Biochemist: An arginine on the target meets both chains of this antibody Fv. The target is the putative 6-carboxy-5,6,7,8-tetrahydropterin synthase (queD) of Pyrococcus abyssi.

Its sequence: MKRVVSIKRRIYWTKEFDSSHFLELEYESKCRRLHGHTYRVEVEIEGEPNEHGMIFDFNHLSELIKTLDHKVIVSEKWVRYEEGYVLIEKNDKLLKLPRSEVVVIDKPNVTAEYIAEWISERILENAGENVREIRVRVWEDPRSYAEITLTLKPQGS

The starting binder: VH: QVQLVESGGGVVQPGRSLRLSCTASGFVFSTTRMHWVRQAPAKGLEWVATISYPASRKQYADSVEGRFTFSRDNSQDTLYLQLNSLRPEDTAVYYCAKIWQTNEWYFDYWGQGTMVTVSS VL: AIRMTQSPSSFSASTGDRVTITCRASVGISNYVAWYQQKSGKAPKFLIYKASTLQLGVPSRFSGSGSGTDFTLTINSLQSEDFATYYCQQYQSYPLTFGQGTRVEIT

The two are predicted to dock like this:
Amino acid sequence: MKRVVSIKRRIYWTKEFDSSHFLELEYESKCRRLHGHTYRVEVEIEGEPNEHGMIFDFNHLSELIKTLDHKVIVSEKWVRYEEGYVLIEKNDKLLKLPRSEVVVIDKPNVTAEYIAEWISERILENAGENVREIRVRVWEDPRSYAEITLTLKPQGS
Amino acid sequence: QVQLVESGGGVVQPGRSLRLSCTASGFVFSTTRMHWVRQAPAKGLEWVATISYPASRKQYADSVEGRFTFSRDNSQDTLYLQLNSLRPEDTAVYYCAKIWQTNEWYFDYWGQGTMVTVSS
Amino acid sequence: AIRMTQSPSSFSASTGDRVTITCRASVGISNYVAWYQQKSGKAPKFLIYKASTLQLGVPSRFSGSGSGTDFTLTINSLQSEDFATYYCQQYQSYPLTFGQGTRVEIT
Repeated sequence: MKRVVSIKRRIYWTKEFDSSHFLELEYESKCRRLHGHTYRVEVEIEGEPNEHGMIFDFNHLSELIKTLDHKVIVSEKWVRYEEGYVLIEKNDKLLKLPRSEVVVIDKPNVTAEYIAEWISERILENAGENVREIRVRVWEDPRSYAEITLTLKPQGS
Repeated sequence: QVQLVESGGGVVQPGRSLRLSCTASGFVFSTTRMHWVRQAPAKGLEWVATISYPASRKQYADSVEGRFTFSRDNSQDTLYLQLNSLRPEDTAVYYCAKIWQTNEWYFDYWGQGTMVTVSS
Repeated sequence: AIRMTQSPSSFSASTGDRVTITCRASVGISNYVAWYQQKSGKAPKFLIYKASTLQLGVPSRFSGSGSGTDFTLTINSLQSEDFATYYCQQYQSYPLTFGQGTRVEIT
């Protein structure tokens, strides 16, 4: 086929998860209250098939998103740890939750942007040299999403 | 693929200083909590220090607090451990390591280590 | 700080043996235990988290169990590459602490 200049290969994966959170904001907003979303995550990965014929293993994505599902997601800035519990103090809240029910992220806030960034970082850690681009979208509701794109250079280049 | 490469070890006299470095690649370094763990010759592992994303929170083991300073340069994806007032008991291989997520504090990736020897 | 005590300190075994290493915490730590393998001159290699969950790529002959204060690492059929020192680590609270290690030697 002499008309083909190059081949780009991309995989797409999606899953929903249920989590609750709140935002740190200096102004009044209902988003400062603890509340939940059914998030939808879309993942696109561009690259070449590895030795197993895959760009990235979809099972790894499924296991990653399971770690967020049915959890309270909070910023590390707001927490202290006490013997199997996470204590969360912010926005006039004091919550004591079992550590297993909380995901603490090392981000300044728990916006869709930072959730998408956190997910993309976990994907990157398991991406081989065959991966060139990771794109993550996080939908808080059916109408709005945040997107992070990581463009990768080969390790050792 | 996560890679961590330590450097800066050497032989020094007690009371002197060294600066260790760890260069990171294969992950988003700037928002990842990082650690130092050391191992004295023919001994077990000892956690030394942790630093959170952009160096906002630091904790140290009692054995090194006040003498060691952990810092990071996110523009170069590099960690630093300043070792001051070194003692013979600080003799160890020093590893940099990362955790998988903020509230699961096990070390999923380790560097190869750099050797620090403190002797007269 | 939470003390982690491993036993035995060392022992000899042959290929094919079932090997059991124990780790005891000075206080209840739920299942916040990780296990590492370290070969001479190498960095530790991560094996197990949450007391019993194998990291991806770890051979199924490795298993972990326990909760509270008593934890066990088991190698069902020891292979030549498994002769190493093994460490448990608690991650319930800072400071993070390790067991003193168990050296598995060839007979």

Structural biologist: That arginine is R99. All structures and binding outcomes here are computed, not measured. Binder residues carry H: or L: for heavy or light chain, target residues have no prefix, and numbering is sequential along each chain.

Biochemist: Is the binder worse after H:S52H/H:R57Q?

Structural biologist: No, it is predicted to bind better, and this becomes the working design. In CDR-H2, H:S52 grazes E76 and D106, while H:R57 hydrogen-bonds to the backbone of E76 and K77. Neither replacement keeps a steady contact, and H:T31 loses its hydrogen bond to E121, so the contacts don't explain the gain.

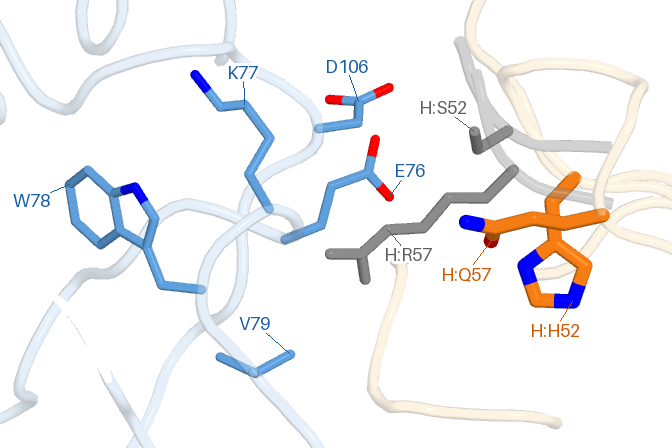
H:S52H/H:R57Q near E76, K77 and D106, with old side chains gray, new ones orange and target residues blue. Each close-up shows one of several predicted models, with close polar atoms joined by dashes; some don't hold up in repeat predictions, and the text doesn't count them.

Biochemist: Does H:Q101F/L:Q92M make it stick better?

Structural biologist: No, predicted binding stays roughly where it was. In CDR-H3, phenylalanine rests against W118, which H:Q101 only brushes. In CDR-L3, methionine reaches E83 and G84 and keeps the backbone hydrogen bond to R99. H:N103 loses its own bond to R99, perhaps offsetting the added packing. Neither change is kept.

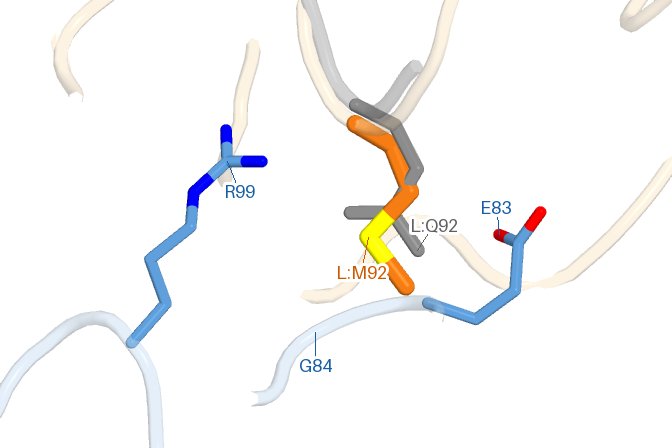
L:Q92M with E83, G84 and R99.

Biochemist: True or false: H:T31G/L:L56Y outperforms the working design.

Structural biologist: False, they are predicted to tie, so the working design stands. In CDR-H1, glycine skims D106 much as threonine does. In CDR-L2, leucine's contact with H60 gives way to a tyrosine that lies against D57 and hydrogen-bonds to it, plausibly an even trade.

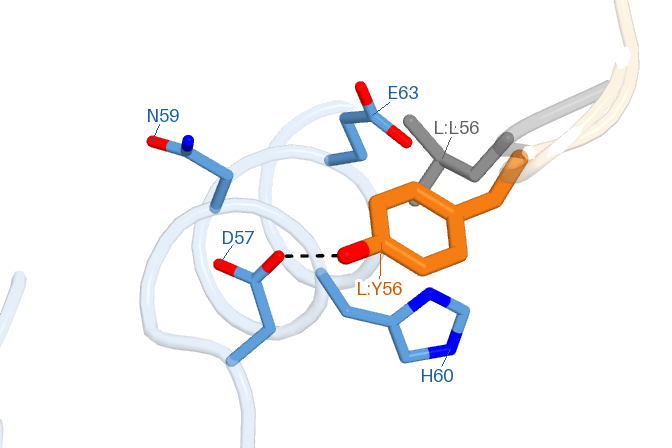
L:L56Y with D57, N59, H60 and E63.

Biochemist: What's the verdict on L:L56T?

Structural biologist: Unfavorable: weaker predicted binding, so leucine stays. Threonine loses H60 and finds no lasting partner, and new heavy-chain contacts don't compensate. Leucine and tyrosine both reach the target, so threonine may simply be too short.

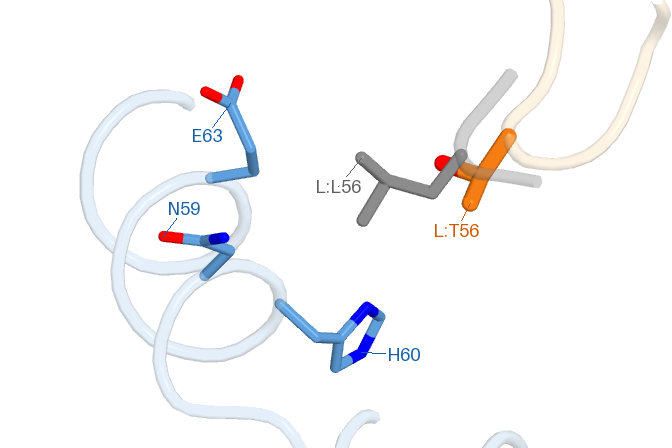
L:L56T with N59, H60 and E63.

Biochemist: I need something at least as good as the working design. Does H:T102W/H:Y109R clear that bar?

Structural biologist: No, it is predicted to fall short and is dropped. Both sit in CDR-H3. H:T102 nestles against E76 and V104, whereas tryptophan lies against T67, V103 and W118, and neighboring H:N103 loses its hydrogen bond to the V102 backbone. H:R109 hydrogen-bonds to N126 and the E125 backbone, where tyrosine makes only glancing contact. The bulky tryptophan may disturb the loop, but this trial can't separate the changes.

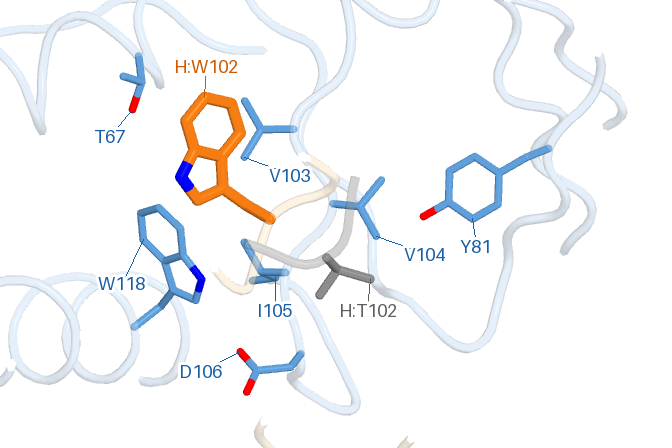
H:T102W with T67, V103, V104 and W118.

Biochemist: Does H:T32W improve binding, or is it a liability?

Structural biologist: It's a large predicted liability and is discarded. H:T32, in CDR-H1, just grazes D106. With tryptophan, the complex can't be modelled confidently, so there are no new contacts to read. The loop may lack room for so large a ring.

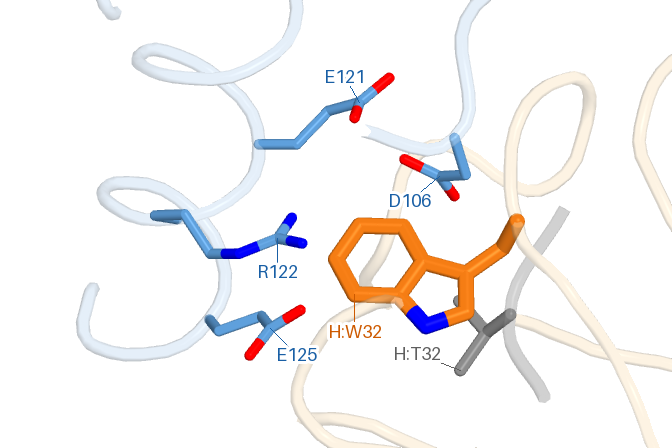
H:T32W with D106, E121, R122 and E125.

Biochemist: Is binding worse after H:Q101M/H:T102E?

Structural biologist: No, it is predicted to be better, and both join the working design. Methionine settles against T67 and W118, where glutamine only brushes V103 and W118; a flexible, nonpolar side chain suits an aromatic surface. Glutamate keeps threonine's contacts with E76 and V104, adds D106, and makes a backbone hydrogen bond to Y81. Its charge lies close to acidic E76 and D106, so I infer that the pair's improved fit outweighs any repulsion. Neither change can take the credit alone.

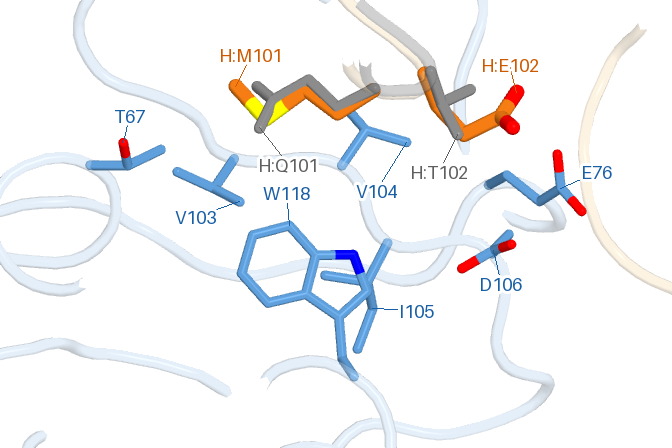
H:Q101M/H:T102E with T67, E76, V104, D106 and W118.

Biochemist: In your view, does H:P54D tighten binding?

Structural biologist: No, computed binding hardly moves, and proline stays. This CDR-H2 proline has no steady partner, while aspartate forms a salt bridge with K77. Such a bridge may only repay the cost of pulling water away from its charges.

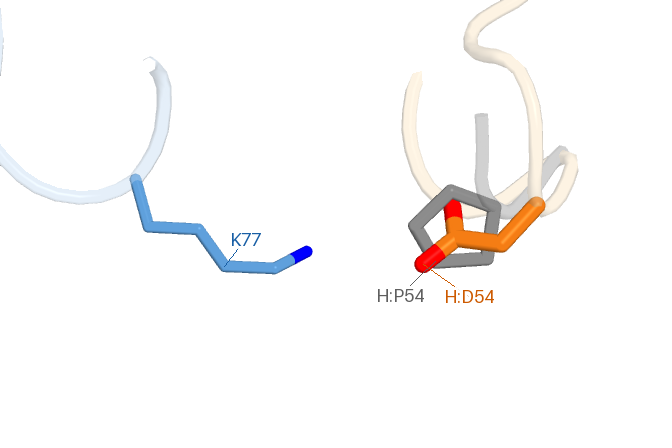
H:P54D with K77.

Biochemist: True or false: H:Y53K would beat the working design.

Structural biologist: False, the prediction is a tie, so tyrosine remains. In CDR-H2, it leans on E76 and D106. Lysine trades that packing for a salt bridge with E76, and both hydrogen-bond to the D106 backbone. The two ways of meeting this acidic patch appear comparable.

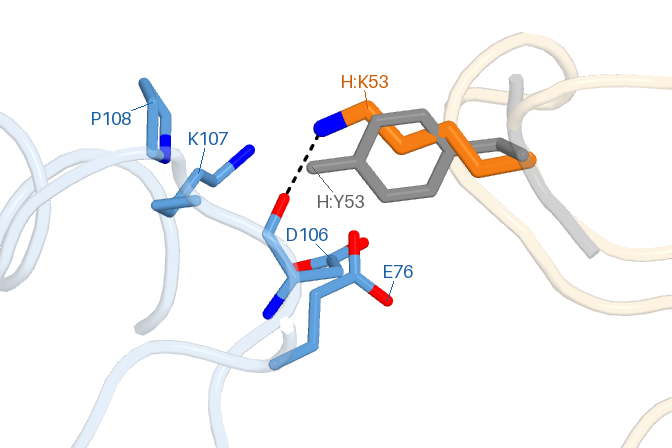
H:Y53K with E76, D106, K107 and P108.

Biochemist: And the verdict on H:P54N?

Structural biologist: Indifferent: no real change in predicted binding, so it isn't adopted. Like proline, asparagine holds no steady contact. With aspartate also neutral, this position seems to contribute little.

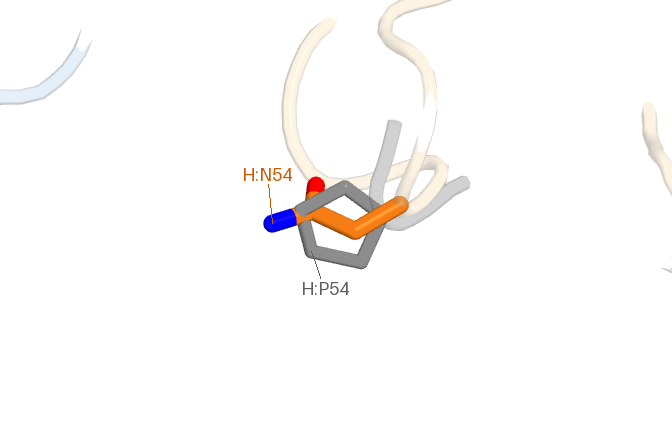
H:P54N, with no target residue close enough to draw.

Biochemist: Does H:Y109R alone at least match the working design?

Structural biologist: Yes, it is predicted to surpass it slightly, and it is carried forward. In this background tyrosine already hydrogen-bonds to N126 and the E125 backbone, and arginine does the same, so the contacts don't explain the edge. A positive charge might ease the repulsion between H:D108 and E125. The result also points to H:T102W as the problem in the earlier pair, although the background differs.

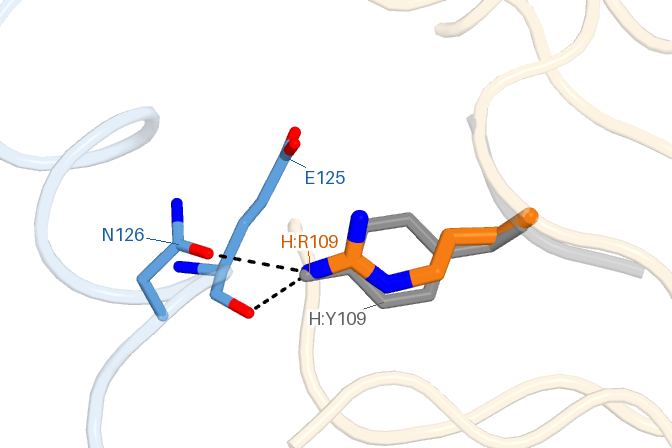
H:Y109R with E125 and N126.

Biochemist: Is H:N103V/L:Y32D an improvement or a liability?

Structural biologist: A predicted liability, so neither is kept. H:N103, in CDR-H3, sits against Y81, R99 and V104, with hydrogen bonds to R99 and the backbone of V102 and V104. Valine preserves the packing but none of those bonds; its side chain has no polar group to offer a strand. In CDR-L1, aspartate replaces tyrosine's packing against R99 with a salt bridge. Losing either the amide or the ring could be responsible.

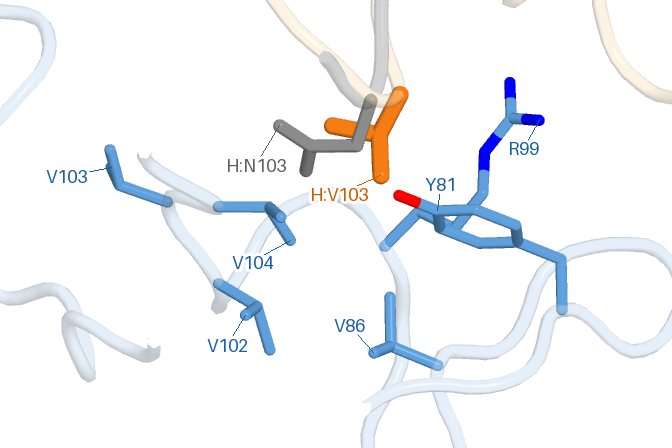
H:N103V with Y81, R99, V102 and V104.

Biochemist: Does H:T31R leave the binder worse off?

Structural biologist: No, it is expected to bind about the same, and threonine stays. Threonine touches and hydrogen-bonds to D106. Arginine bonds to the D106 backbone and extends its packing to K107, but that brings two positive charges together, which may cancel any benefit. H:W100 also loses its packing with L64 and R122.

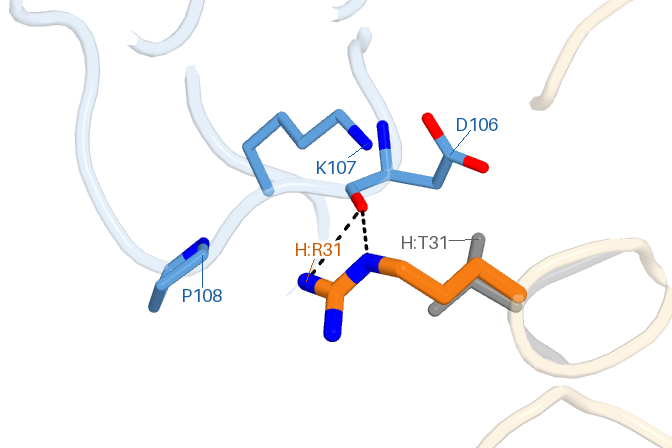
H:T31R with D106, K107 and P108.

Biochemist: Does H:R33A/H:K98D help it stick?

Structural biologist: No, predicted binding is far worse, and both are rejected. H:R33, in CDR-H1, only skims Y81, while H:K98, in CDR-H3, forms a salt bridge with E125. The variant yields no reliable structure. Aspartate would presumably break that bridge and add negative charge near E125 and H:D108, though removing the arginine may matter too.

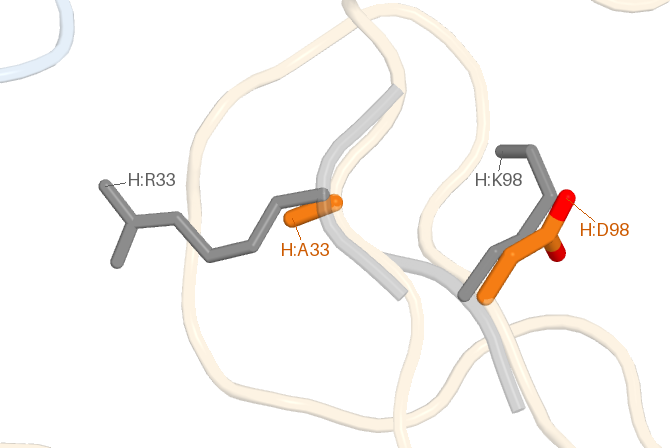
H:R33A/H:K98D, with the old binder laid onto the new pose and no target residue close enough to draw.

Biochemist: Which design is best overall?

Structural biologist: The one carrying H:S52H/H:R57Q/H:Q101M/H:T102E/H:Y109R. It is predicted to bind far better than the start, with moderate confidence in the modelled interface.

Its sequence: VH: QVQLVESGGGVVQPGRSLRLSCTASGFVFSTTRMHWVRQAPAKGLEWVATIHYPASQKQYADSVEGRFTFSRDNSQDTLYLQLNSLRPEDTAVYYCAKIWMENEWYFDRWGQGTMVTVSS VL: AIRMTQSPSSFSASTGDRVTITCRASVGISNYVAWYQQKSGKAPKFLIYKASTLQLGVPSRFSGSGSGTDFTLTINSLQSEDFATYYCQQYQSYPLTFGQGTRVEIT

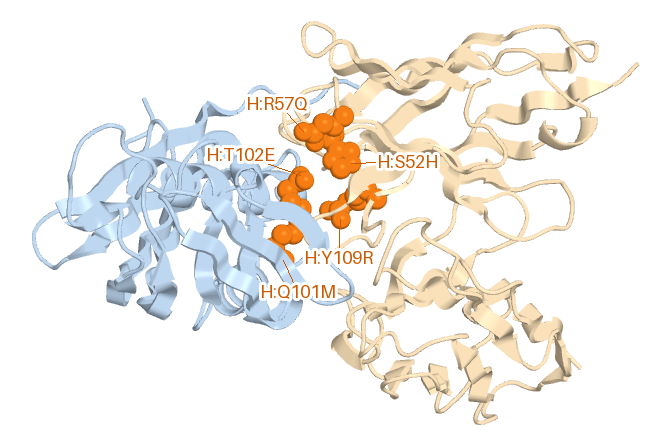
The final complex, with the target pale blue, the binder pale orange and side chains that differ from the start as orange spheres.

Biochemist: So what does this target want from a binder?

Structural biologist: The predictions favor an interface carried by CDR-H3. Large nonpolar side chains, H:W100 and H:M101, cover the surface around T67 and W118, with H:E102 accompanying the methionine. The amide of H:N103 meets the backbone of V102 and V104, while aromatic H:W105 and L:Y32 lie against R99. Near E125, the predictions favor positive H:K98 and, slightly, H:R109. They also prefer H:H52 with H:Q57, and a side chain as long as L:L56 to reach the target.

They argue against tryptophan in place of H:T32 and probably at H:102, against threonine at L:56, and against the pairs H:N103V/L:Y32D and H:R33A/H:K98D. Extra salt bridges from CDR-H2 bring no predicted gain.